# A minibinder against PilM

PilM is a bacterial pilus assembly protein, and the sequence used here may represent a single domain of it. The site combines an exposed strand, whose backbone can pair with a partner's, and a helical surface that is largely hydrophobic with a few acidic side chains.

Target sequence: LPMGANTIGILDIGNTMTTLSVMQNGKIIYTREQVFGGKQLTLEIQSRYGLSLEEASRAKKDRSLPDDYEIEVLDPFLDAVVQQAARSLQFFFSSSQFNEIDHILLA

Starting binder, 88 residues: SSESRRSFSFRALRALAIVDQARREGRLDEEAREALRELLRAVEEGDFGLSSEQRRRFHRKVKEALEGNPDALDEVIDVFKDLLKELV

The two are predicted to dock like this:
Amino acid sequence: LPMGANTIGILDIGNTMTTLSVMQNGKIIYTREQVFGGKQLTLEIQSRYGLSLEEASRAKKDRSLPDDYEIEVLDPFLDAVVQQAARSLQFFFSSSQFNEIDHILLA
Amino acid sequence: SSESRRSFSFRALRALAIVDQARREGRLDEEAREALRELLRAVEEGDFGLSSEQRRRFHRKVKEALEGNPDALDEVIDVFKDLLKELV
């Protein structure tokens, strides 16, 4: 089997932190954390719609948001998530020789 | 986190990162085209865990991009943004 056949990446998008971890043979061999997560989405909702933090959190969970939410708030946030993940992966790719790494898991 | 999980091959995620960079730069050079072909191979092999509808949409947009329409890069990335919506 190629080297890295049991190499798995985990991208965990939490409330305050987004973490990319790479595990090989059950052991974490790389971790990168960014202060970025669901809280940033909640803060943008709060700012755009003039809501309290509690109101924004509830509206996010309930999907009770104005018609422009997906285009003006959610899509830019997801674009930022993609960019942050790509930067973390680019750094990992450039610092490793894992031509045979098989999988990265989104969590 | 106990949310849904999806796994991606290392080569496919590398290709996705290259496609995203090309999208942001508005370029469709040979590096971007090679990355698109790798993504197509990965999806055909069942990578990313796409639904049937997502797979059809993905294949369509990759082919449009390879035919020289760089606007299709946004839509290739949109398929993966849709996966991320499940996590937030």

All structures and effects described here come from computational prediction and may not reflect real binding.

At the start, the binder's strand pairs through R6 and F8 with target L106 and I104. Its helix 1 lies against target V82, A86 and F93, and its helix 4 against target L74, L78 and V81. Both helices bring positive charges to target D79. Every swap is in the binder, and each mutant is built from and compared with the incumbent, the best design up to that point.

## The N-terminal strand and the two contact helices

With E3K, the predicted interface is likely equal to the incumbent's. Position 3 lies in the loop before the strand, and neither glutamate nor lysine makes lasting contact with the target, which may be why reversing the charge matters so little. The starting design stays.

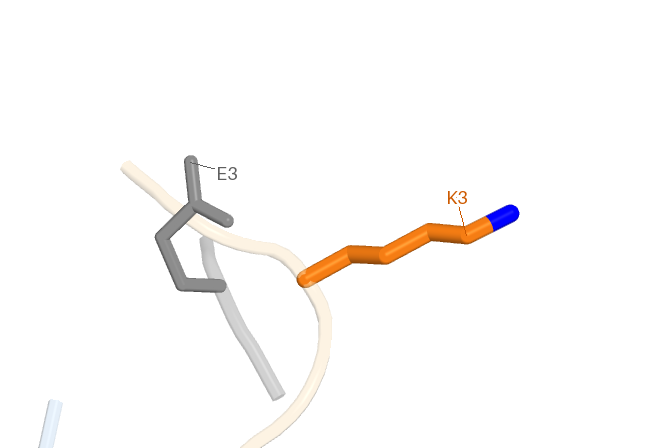
E3K, with no target residue near enough to draw; close-ups show old side chains in gray, new ones in orange and target residues in blue. In every panel, a dashed line is a polar contact in that particular model; the description keeps to bonds found in a majority of the models.

The R6I, F8R mutant is predicted to bind far worse. Both positions form backbone hydrogen bonds to the target strand, and binder F8 also rests on target I104 and L106. The mutant cannot be placed reliably, so its contacts are unknown. A charged arginine seems ill suited to that hydrophobic patch, but the two swaps are not separated.

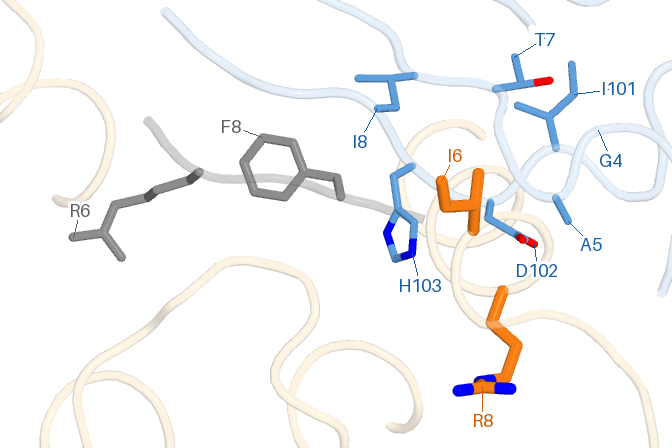
R6I and F8R, laid onto the earlier pose, with target T7, I8 and I101 to H103.

R23K and V88L together give a much weaker predicted binder. Binder R23, in helix 1, forms a salt bridge with target D79, while V88, at the C-terminus, sits against target F77. The swaps preserve charge and hydrophobicity respectively, yet no dependable pose emerges, and the contacts do not explain so large a drop.

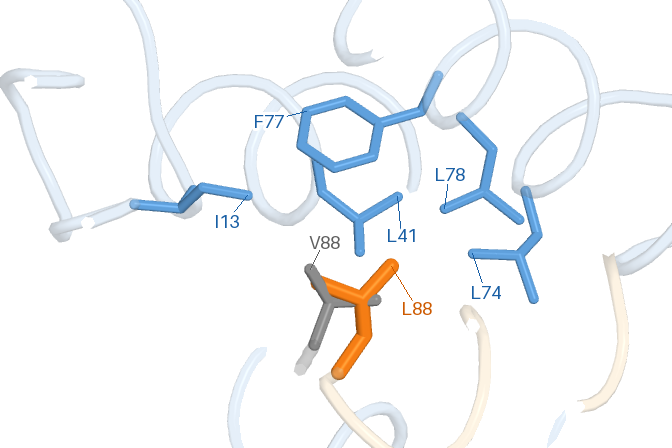
V88L among target I13, L41, L74, F77 and L78.

For F8Y, the modelled interface is about as good as the incumbent's, which stays. Tyrosine keeps the backbone bond to target I104 and the packing on L106, though it no longer packs on I104. Retaining an aromatic ring appears to be enough here, and the hydroxyl brings no evident benefit.

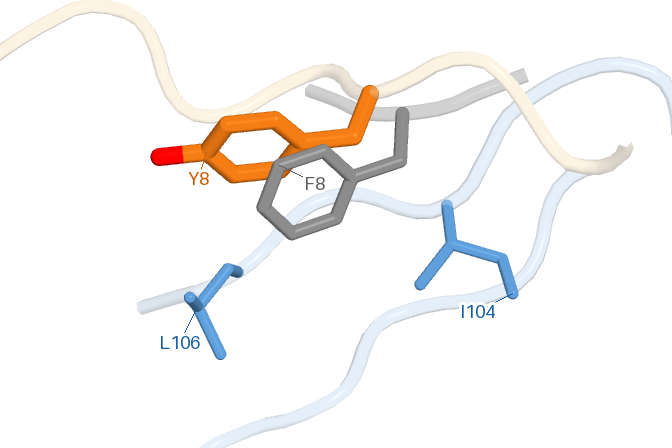
F8Y beside target I104 and L106.

The L13V, D20N, R23E, R24E mutant is expected to bind far worse. All four swaps are in helix 1, where L13 touches target I104, D20 touches target V82, and both arginines pair with target D79. No trustworthy pose is found. Two glutamates facing an aspartate would plausibly turn attraction into repulsion, although the other swaps may contribute.

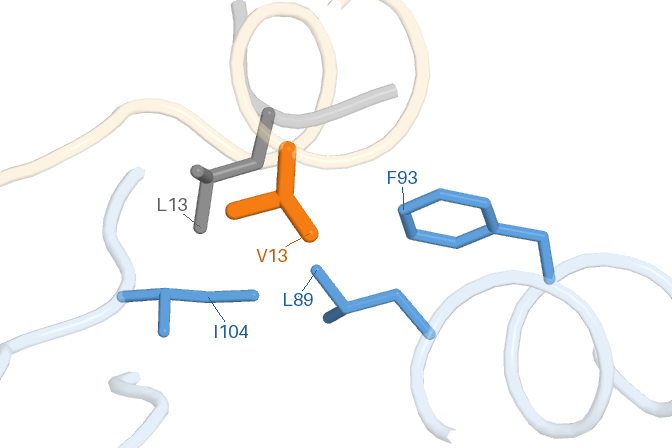
L13V, laid onto the earlier pose, with target L89, F93 and I104.

K81V with L84V makes a much weaker binder in the prediction. In helix 4, K81 bridges target D75 and D79 and lies against L78, while binder L84 reaches target V81. Valine has no charge, is shorter than either residue and favors helices less. Any of these could matter, and the mutant's placement is too uncertain to say which.

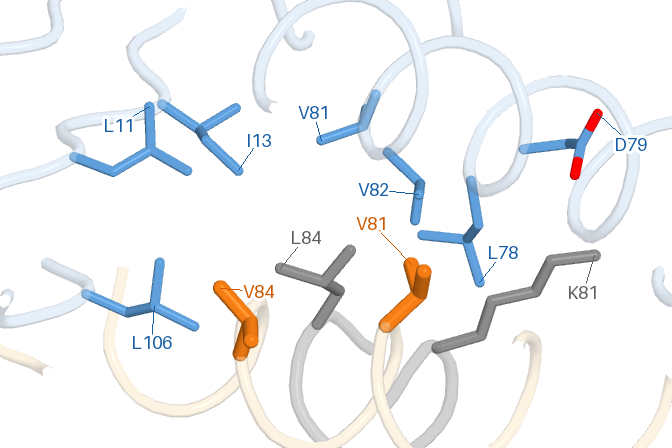
K81V and L84V, laid onto the earlier pose, near target L78, D79, V81 and V82.

## The strand pairing and the start of helix 1

With S7V, the predicted interface is better than the incumbent's, and this mutant takes over. The serine only grazes target H103 to L105, whereas the valine packs on target I8. Binder A17 gains contact with target L89 and binder Q21 a hydrogen bond to target Q90, while binder L84 leaves target V81.

The binder's strand now lies along the target's N-terminal segment, with F8 bonded to target G9 in place of I104. Valine is hydrophobic and favors strands, which may account for the gain, though the changed pairing complicates that reading.

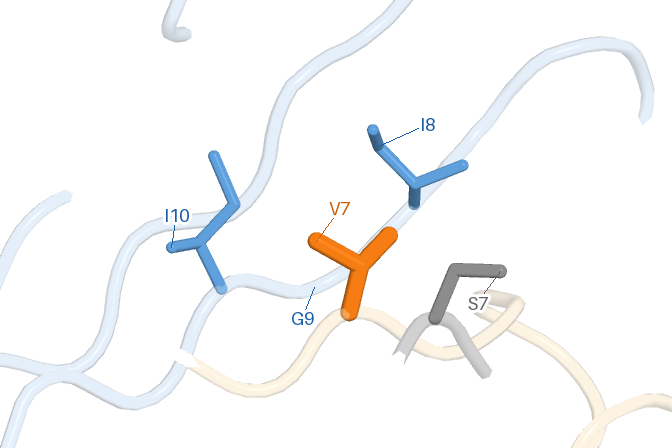
S7V with target I8, G9 and I10, the old binder laid onto the new pose.

The R5K, A17Y, R24Q, V88A mutant is predicted to bind far worse. In the incumbent, R5 pairs with target D12, A17 fits against target A86 and L89, R24 holds target D79, and V88 nestles among target I13, L41 and F77. The mutant has no reliable pose. Crowding at 17, lost charge at 24 and lost packing at 88 are all possible causes.

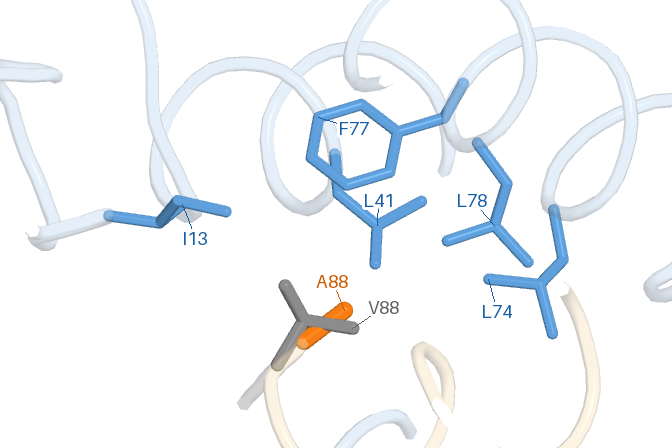
V88A among target I13, L41, L74, F77 and L78.

F8T yields a weaker predicted binder than the incumbent. The phenylalanine bonds to the backbone of target G9 and packs on target L11. Threonine bonds to target I104 instead and has no packing partner, although binder L84 regains target V81. Since tyrosine is tolerated in the earlier design, the likely lesson is that position 8 benefits from a large ring as well as backbone pairing.

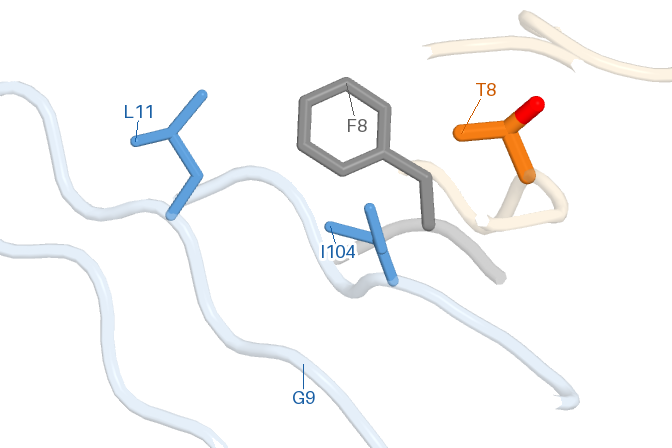
F8T with target G9, L11 and I104.

For V7E, the computed interface is likely worse than the incumbent's. Glutamate gives up valine's packing on target I8, lies against target H103 and L105, and forms a hydrogen bond to the histidine. That bond evidently does not compensate, perhaps because a charged side chain is costly to shield from water on this surface.

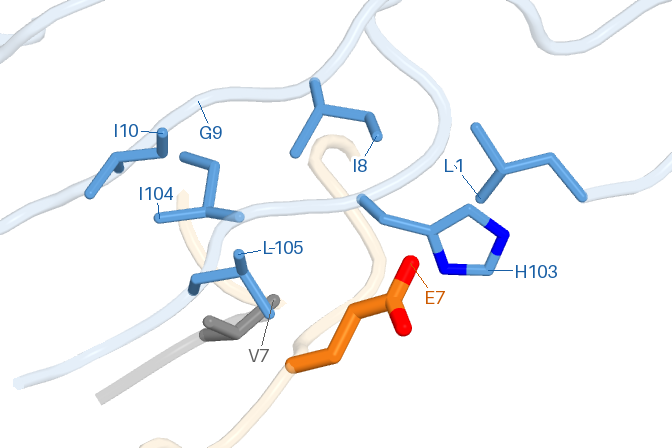
V7E with target I8 to I10 and H103 to L105.

The L13I, K81M mutant is expected to bind far worse. Isoleucine at 13 keeps target L89 but loses G9. Methionine at 81 still lies on target L78 and D79 but cannot form lysine's salt bridges to D75 and D79. The pose shifts, adding contacts with target V82, Q83 and L89, while binder F10 leaves target F92 and F98 and binder R14 leaves target F93. The missing charge is a reasonable suspect, but neither swap is tested alone.

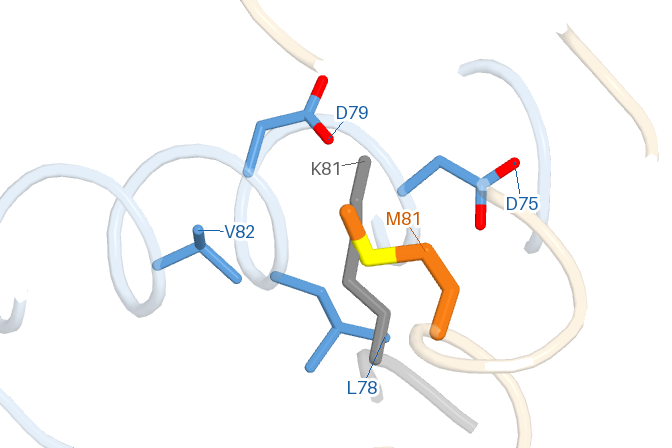
K81M facing target D75, L78, D79 and V82.

F10G with A17L produces a much stronger predicted binder, which becomes the incumbent. At the start of helix 1, phenylalanine packs on target T7, F92, F93 and F98. Glycine gives up that packing and makes backbone hydrogen bonds to target I101 and D102, replacing one to T7. Leucine at 17 rests on target A86, where alanine also touches L89.

The pose shifts, and the strand again pairs with target I104 and L106. Binder R14 gains a bond to the backbone of target N99 and binder F80 reaches target V82 and L106, while the bond from binder Q21 to target Q90 disappears. Glycine may let the backbone approach the target's loop while leucine fills space farther along, but the credit belongs to the pair.

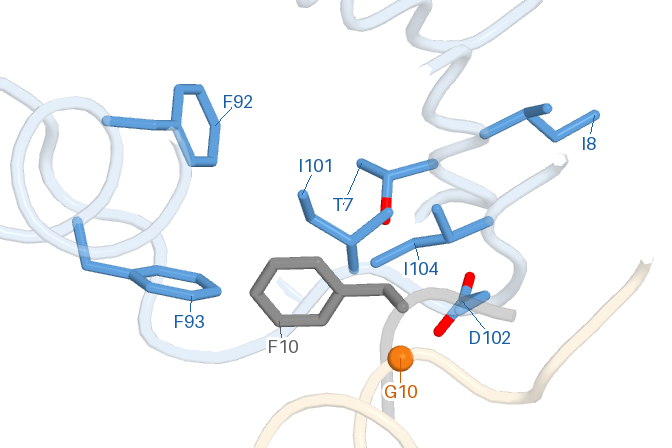
F10G with target T7, F92, F93, I101, D102 and I104.

## The helical face

With L13V, the predicted interface is worse than the incumbent's. Leucine spans target L89 and I104, whereas the shorter valine reaches only I104. Binder F80 also loses target V82 and L106, and binder R6 stops packing on L106. Leucine's reach seems to help seat the binder between the target's helix and strand.

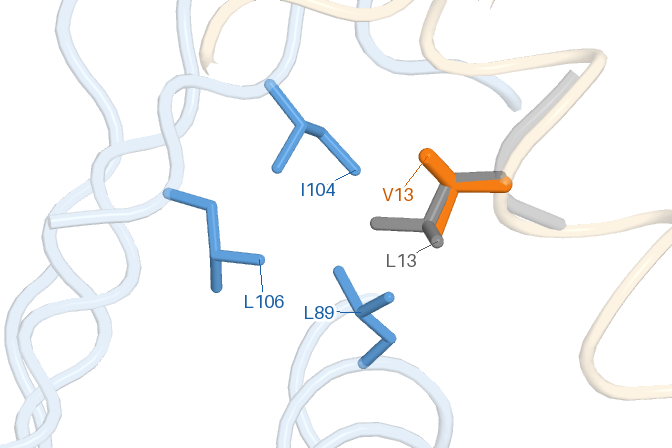
L13V with target L89, I104 and L106.

The D20W mutant binds less well, according to the prediction. Tryptophan keeps aspartate's contact with target V82 and adds a hydrogen bond to target D79. However, binder R24 loses its bond to the D79 backbone and its packing on target Q83, and binder R6 no longer packs on target L106. The bulky ring may disturb a neighboring arrangement worth more than its own new bond.

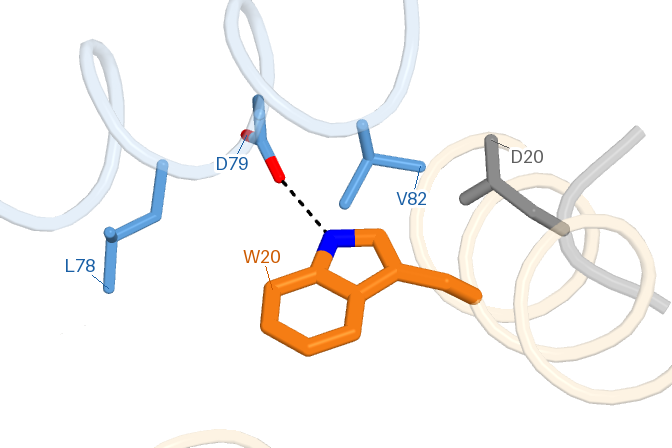
D20W near target L78, D79 and V82.

K85A is predicted to be neither stronger nor weaker than the incumbent, and is not carried forward. Alanine loses the salt bridge to target E70 and the contact with target L74 but keeps L78, while binder L17 picks up target A85. This salt bridge appears dispensable, perhaps because it lies at the exposed rim of the interface.

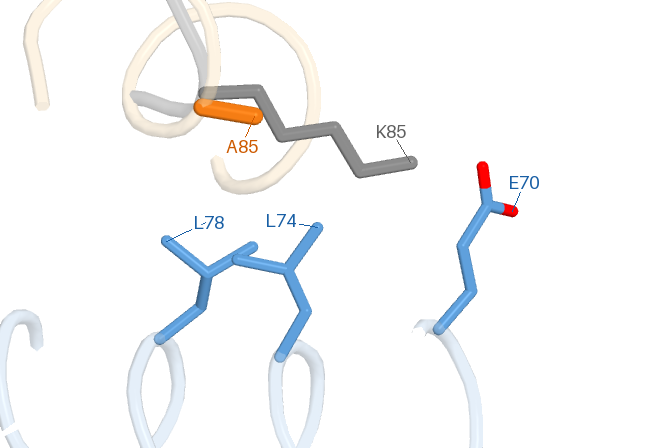
K85A with target E70, L74 and L78.

For R24S with V88L, the modelled interface is far worse than the incumbent's. Serine makes no lasting contact, so arginine's salt bridge and backbone bond to target D79 vanish, along with its packing on Q83. Leucine at 88 keeps target F77 but loses L41. Binder L84 gains target L78, and binder R6 stops packing on target L106. Losing R24 looks costly, but V88L also appears in an earlier mutant that fares far worse, so either could be responsible.

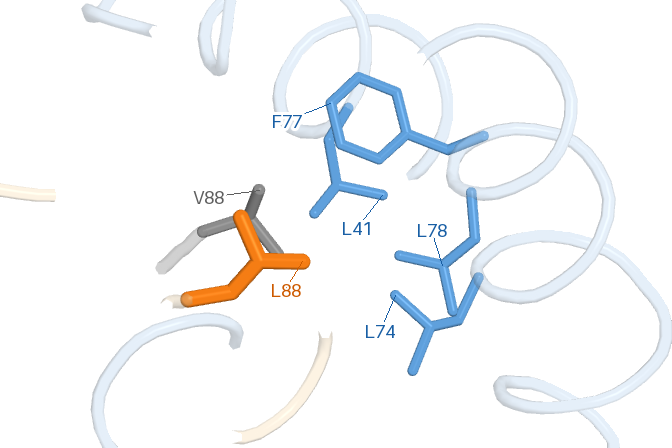
V88L among target L41, L74, F77 and L78.

## The strand and neighboring helix positions

The R6E, F8N, K81R, L84P mutant is predicted to bind far worse. In the incumbent, R6 and F8 pair with the target strand and pack on its L106, K81 bridges target D75 and D79, and L84 touches target V81. No credible pose results. Proline probably disrupts helix 4 and asparagine lacks the ring at 8, so this says little about the milder K81R.

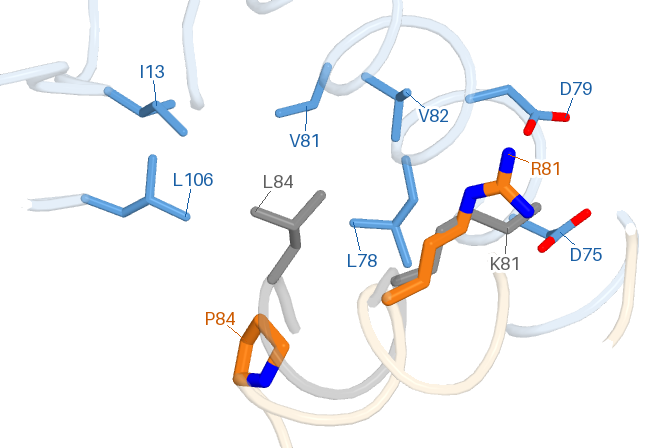
L84P and K81R, laid onto the earlier pose, near target D75, L78, D79, V81 and V82.

R5V, R6F, V7Y and E25R together give a stronger predicted binder, and all four are kept. Valine at 5 packs on target L105, where arginine has no steady contact. Phenylalanine at 6 retains the backbone bond to target L106 but not the packing. Tyrosine lies on target H103 and L105 and hydrogen-bonds to H103, a surface the valine at 7 only brushes in this pose. Position 25, in helix 1, has no lasting contact either way.

Better coverage of target L105 is a plausible reason, though no swap is isolated. Glutamate at 7 makes the same contacts in an earlier background and fares worse, so the bond to H103 is unlikely to be the whole explanation.

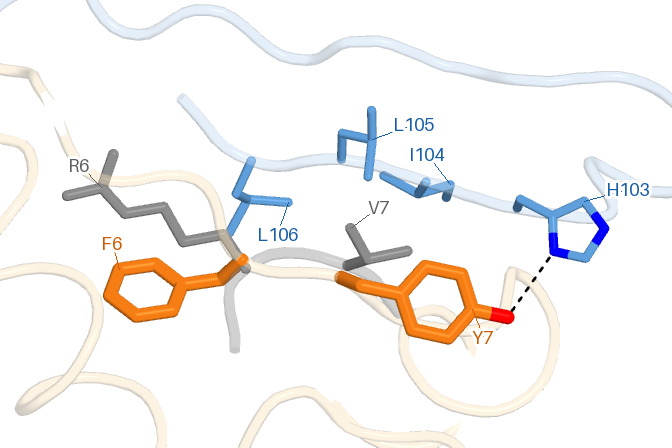
V7Y and R6F along target H103 to L106.

## The assembled interface

This last mutant is the best design overall. It carries R5V, R6F, S7Y, F10G, A17L and E25R, has a confidently modelled interface, and is predicted to bind far better than the start.

Final sequence: SSESVFYFSGRALRALLIVDQARRRGRLDEEAREALRELLRAVEEGDFGLSSEQRRRFHRKVKEALEGNPDALDEVIDVFKDLLKELV

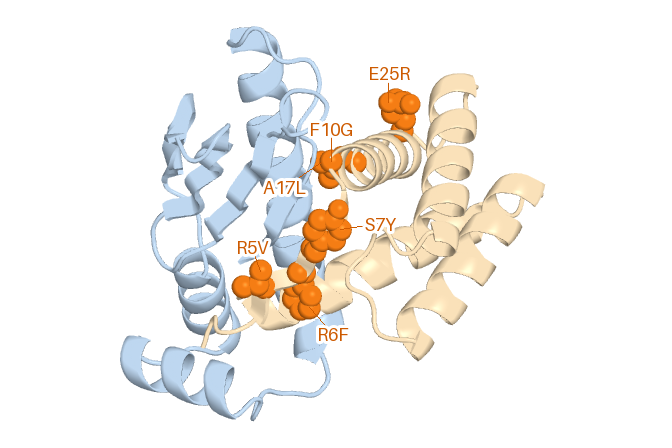
The final complex, with the target in pale blue, the binder in pale orange and side chains that differ from the start as orange spheres.

## What PilM wants from a binder

The predictions favor a strand that pairs with target I104 and L106 through binder positions 8 and 6. They prefer an aromatic ring at 8 and largely hydrophobic side chains at 5 and 7 over target L105. Glycine at 10, bonded to the backbone of target I101 and D102, is favored in combination with leucine at 17. Leucine at 13 spans target L89 and I104.

On the helical face, the best models keep binder R23, R24 and K81 directed at target D79, with K81 also reaching D75. Hydrophobic binder residues F80, L84, L87 and V88 cover target V82, V81, L106 and F77. Support for these charges and for L84 and V88 comes from combined swaps, while F80 and L87 are never varied. Positions 3 and 85 tolerate the swaps tried.

The predictions argue against threonine at 8, glutamate at 7, valine at 13 and tryptophan at 20. Less directly, they discourage removing or reversing the positive charges around target D79, resizing binder V88, or putting proline in helix 4.